The target is a RidA family protein from Streptomyces laurentii. Its site is a mostly helical surface, rich in alanine and bordered by charged side chains and short loops. All structures and binding effects described here come from computation rather than measurement.

Target sequence: MTAKISRINPERLHQTPGYHHITVVEAGRTAYLAGQCPLDQEGGLVGPDSVDAQLDQIVANALTALAAVGARPEHVVRSVIYVRSDDRDVLGAAWARLTASALGPAFTSASTLLGVAQLGFSGQLAEVDLTVALPD

Starting binder, a two-helix minibinder of 67 residues: RSREEYIREEVRRYQRNIEVVKEAAEEIIERAEESGDEEDLRDAKDWAEKALNAARQKLEDFLRKYQ

Initially, the binder's first helix runs along target A53, A60 and A67. On its second helix, D40 forms a salt bridge with target R72, and W47 lies against target L63, R72 and P73. Each step edits the reference, meaning the best design so far.

Step 1 introduces A24W, and the predicted consequence for complex formation is a large loss. Binder A24, in the first helix, only grazes target L63 and A67, and the tryptophan variant has no reliable binding pose. The gap probably cannot hold so large a ring.

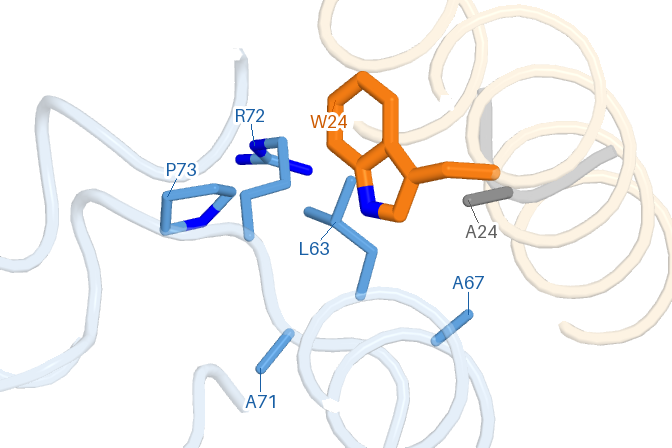
A24W near target L63, A67, A71, R72 and P73, with the old side chain in gray, the new one in orange and target residues in blue. Here and below, any dashes link polar atoms that lie close in one sampled model; the text follows the consensus of the predictions, so the two can differ.

Step 2 combines D43N and A51N in the second helix. The computed verdict is a large loss. Binder D43 sits near the like charge of target E74, and A51 rests on target A102. Asparagine would remove that repulsion but also put a larger, polar group into a close contact. No dependable pose emerges, and neither edit can be blamed individually.

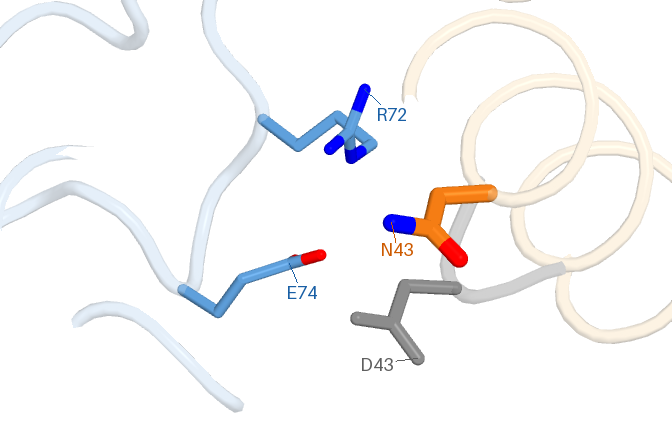
D43N with target R72 and E74.

Step 3 tests V20G, which the prediction places above the reference. Glycine gives up the contact of this first-helix valine with target A60, and binder D37 loses its hydrogen bond to the target M1 backbone. In exchange, binder N17 meets target D56 and hydrogen-bonds to its backbone, while binder V21 reaches target L63. The helix may settle differently without the side chain. V20G is carried forward.

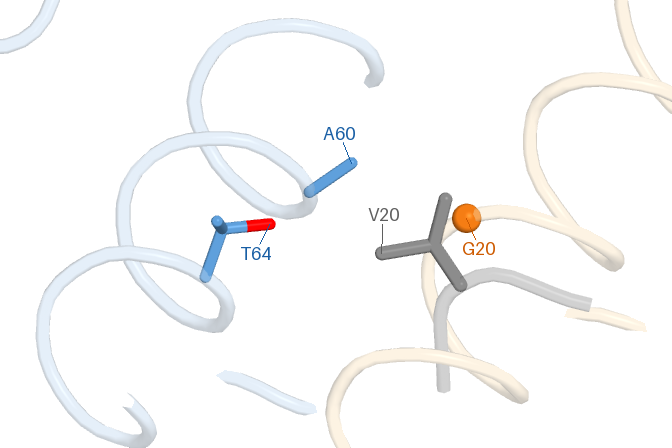
V20G with target A60 and T64.

In step 4, the E27L variant is predicted to recognize the target far more poorly. Binder E27, in the first helix, lies against target A67. Leucine would seem a reasonable partner for an alanine methyl group, yet the variant cannot be placed with confidence. The contacts do not explain this.

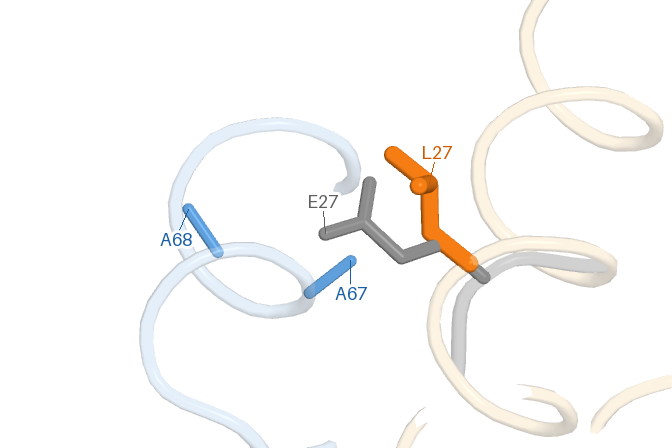
E27L with target A67 and A68.

With R31M in step 5, binding is expected to decrease relative to the reference. Binder R31, late in the first helix, hydrogen-bonds to the backbone of target A67 and A68 and touches A68 and G70. Methionine cannot donate such bonds and keeps only the G70 contact, although this comparison alone does not establish the cause of the decline.

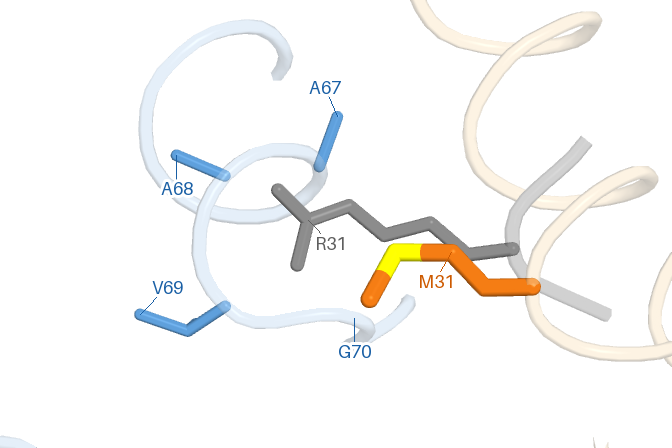
R31M with target A67, A68, V69 and G70.

For I28V in step 6, the model indicates impaired binding. Valine, one carbon smaller, still touches target A67 and R72 from the first helix. However, the contacts of binder N17 with target D56 and binder V21 with target L63 disappear, suggesting that the trim alters how the helix sits in this background.

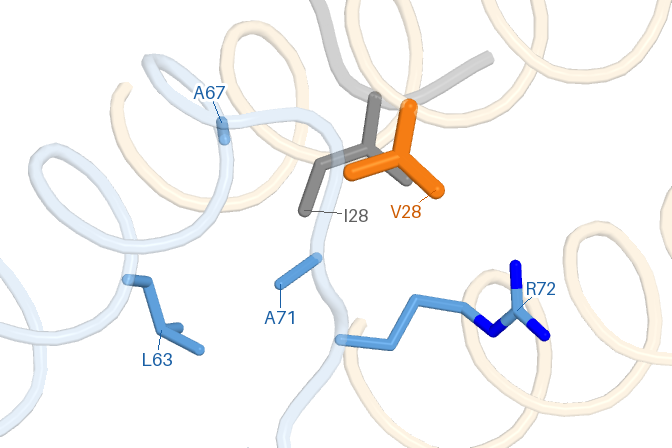
I28V with target L63, A67, A71 and R72.

Step 7 introduces K58F, with a predicted gain in complex formation. Binder K58, in the second helix, touches only target R97, whereas phenylalanine covers R97, A100 and S101. A flat, uncharged ring plausibly suits the arginine better than another positive charge does. Binder V21 moves from target L63 to A102, and binder N17 releases target D56. K58F joins the reference.

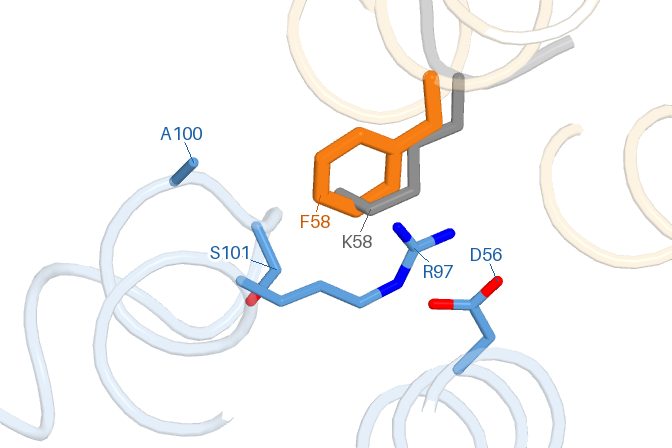
K58F with target D56, R97, A100 and S101.

Step 8 examines Y14W, and the computed verdict is a large loss. In the reference, Y14 of the first helix hydrogen-bonds to target R97. Tryptophan is bulkier and lacks the hydroxyl that can accept a bond from arginine. Either difference could explain why no credible pose is found.

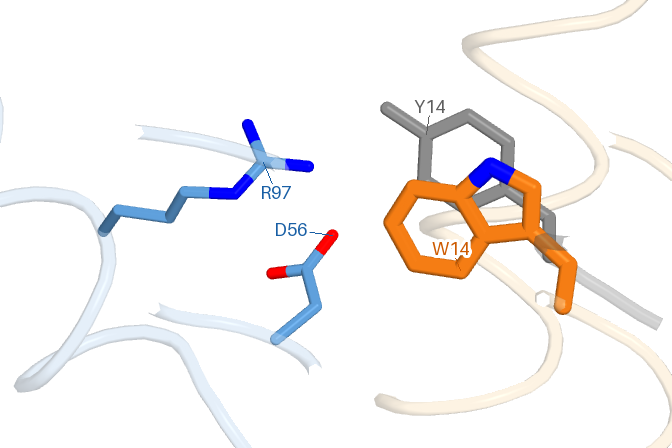
Y14W with target D56 and R97.

Step 9 tests E27I, which is predicted to rank above the reference. Isoleucine keeps the contact with target A67, while binder R31 stops resting on target A68. A nonpolar side chain may suit the alanine, but hydrophobicity alone cannot be the reason, given the result with leucine. Isoleucine's different branching, or the F58 now present, may matter. E27I is retained.

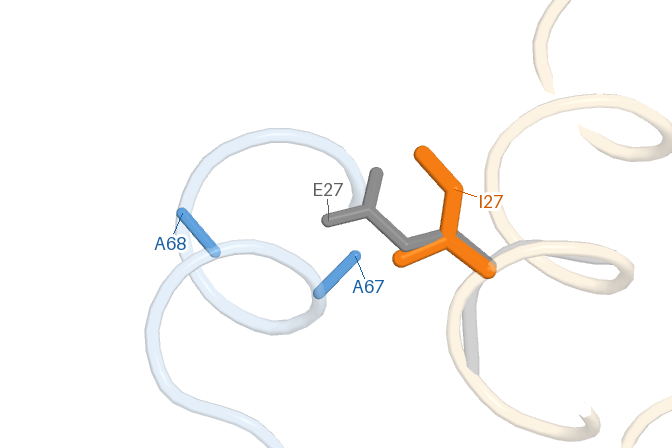
E27I with target A67 and A68.

In step 10, the R31K variant leaves predicted recognition essentially intact. Arginine hydrogen-bonds to the target A68 backbone, lysine to that of both A67 and A68, and each touches G70. Both offer a positive donor to the carbonyls at the end of the target helix, and the extra bond brings no evident benefit. The reference keeps R31.

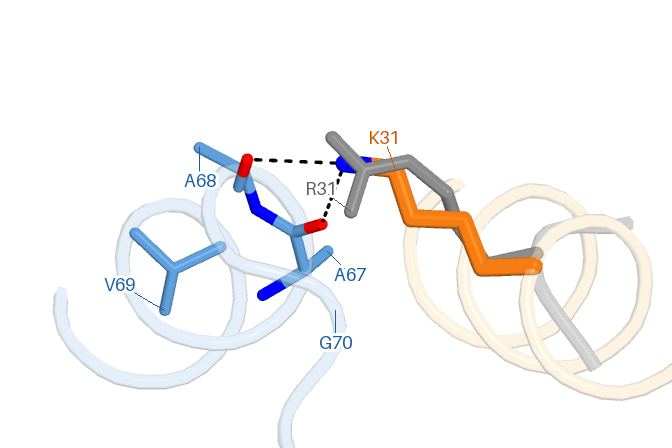
R31K with target A67, A68, V69 and G70.

With Q15E in step 11, binding is expected to decrease. Neither glutamine nor glutamate at this first-helix position makes a lasting contact with the target, so the contacts offer no explanation. An indirect effect of the added negative charge is possible.

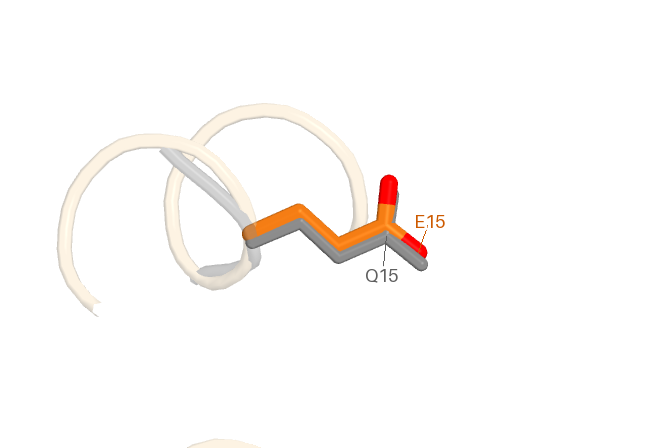
Q15E, with no target residue close enough to be drawn.

Step 12 applies I28V to a reference that now carries I27 and F58, and modelled binding is about unaltered. Valine keeps the contact with target R72 but loses that with A67. The N17 and V21 contacts lost in step 6 are already absent, which may be why the same trim now costs little. I28 stays.

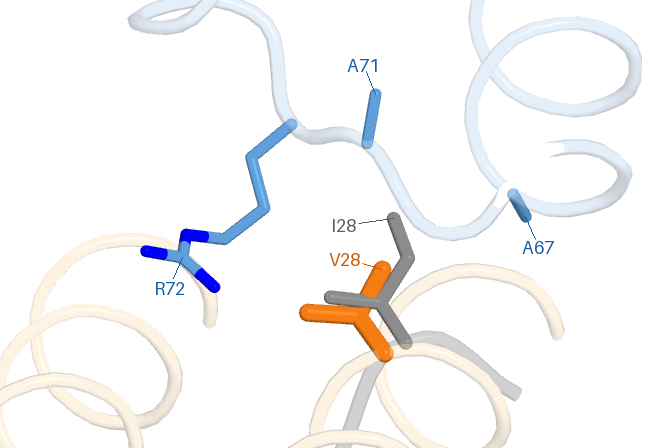
I28V with target A67, A71 and R72.

Step 13 introduces F58L, and the predicted consequence is a large loss. Where phenylalanine covers target R97, A100 and S101, leucine merely brushes D56 and R97. Since leucine is also uncharged, the advantage over lysine seems to depend on the ring's breadth and reach, beyond the removal of charge.

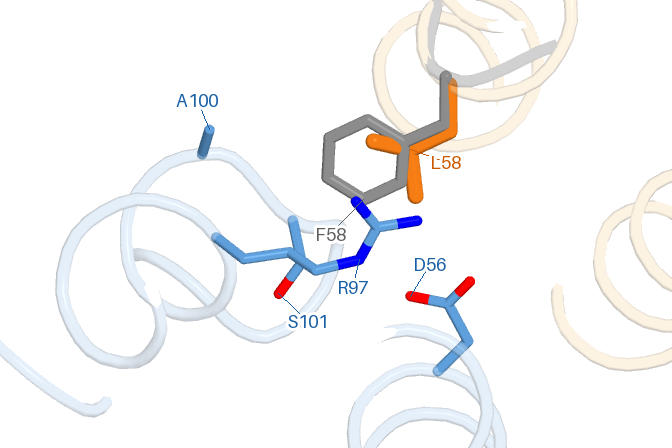
F58L with target D56, R97, A100 and S101.

Step 14 pairs A44V with F58H, and the computed verdict is a large loss, with no trustworthy pose. Binder A44, in the second helix, sits against target R72, where valine could crowd. Histidine offers target R97, A100 and S101 a smaller, more polar ring than phenylalanine. The two effects cannot be separated.

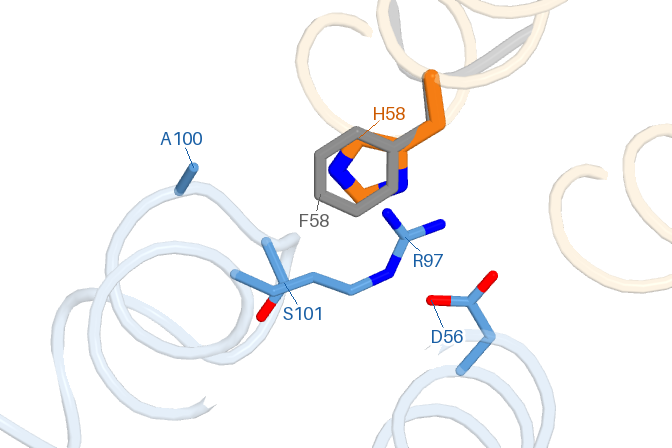
F58H with target D56, R97, A100 and S101, shown with the variant laid onto the earlier design's pose.

Step 15 tests R31G, which the prediction places about level with the reference. Glycine loses both the hydrogen bond to the target A68 backbone and the contact with G70. These interactions therefore appear dispensable in this background, and their loss is not a secure explanation for the methionine result. R31 remains.

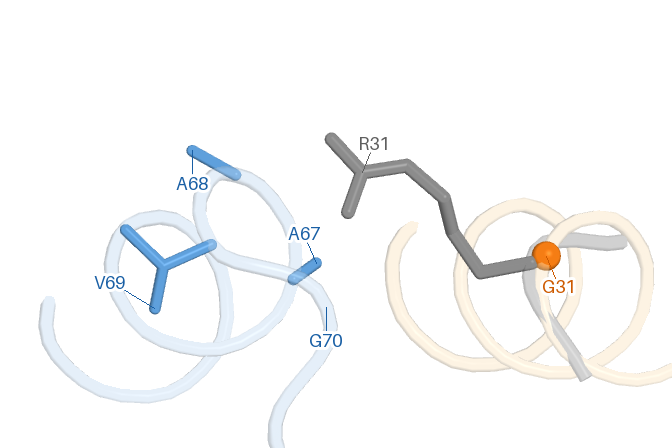
R31G with target A67, A68, V69 and G70.

In step 16, the variant carrying G20V and I28V is predicted to recognize the target better. Binder V20 regains the contact with target A60, and V28 touches both target A67 and R72. Since I28V alone is neutral on this reference, the gain points to V20, either by itself or together with V28. The reversal of step 3 suggests that the preference at position 20 depends on the rest of the interface. Both edits are kept.

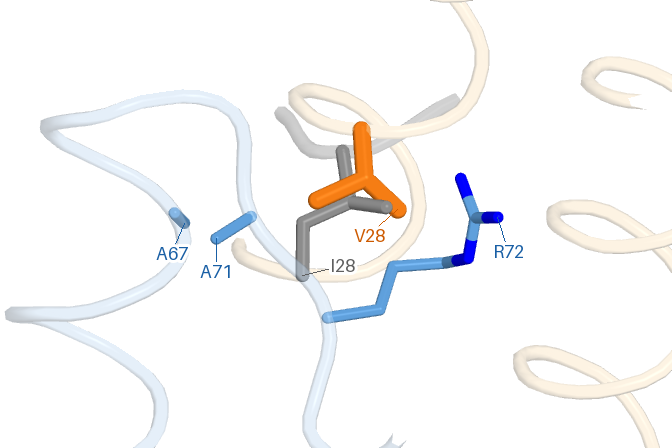
I28V with target A67, A71 and R72.

This design is the best overall, with a confidently modelled interface and far better predicted binding than the start. Its net edits are E27I, I28V and K58F.

Final binder: RSREEYIREEVRRYQRNIEVVKEAAEIVIERAEESGDEEDLRDAKDWAEKALNAARQFLEDFLRKYQ

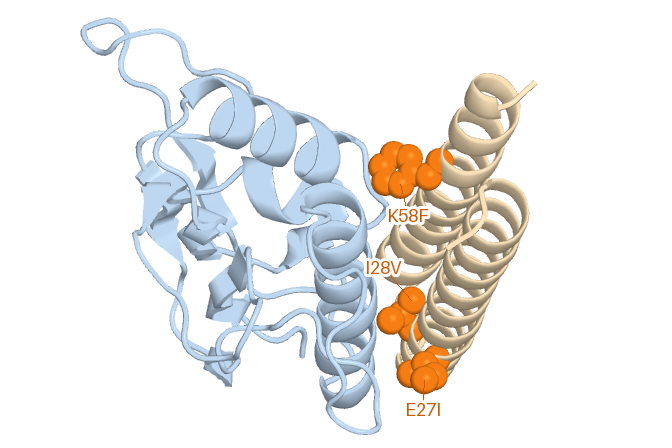
The whole final complex, with the target in pale blue, the binder in pale orange and side chains that differ from the start as orange spheres.

Against this target, the predictions favor compact nonpolar side chains along the binder's first helix: V20 on target A60, V21 on A102, A24 on L63, I27 on A67, and V28 on A67 and R72. The choices at 20 and 28 depend on context. Near target R97, they favor phenylalanine at binder position 58, which also covers A100 and S101, and tyrosine as a hydrogen-bond partner at 14. Binder W47, which spans target L63, R72 and P73 and bonds to the A102 backbone, and the salt bridge from binder D40 to target R72 are present in both the starting and final models, though neither is tested. Binder position 31 accepts arginine, lysine or glycine in the later background.

The predictions disfavor tryptophan at binder positions 14 and 24, leucine at 58 and glutamate at 15, as well as leucine at 27 and methionine at 31 in the earlier background. The pairs D43N with A51N and A44V with F58H are also disfavored, so the small alanines at 44 and 51 are the safer choice, although their individual importance is unresolved.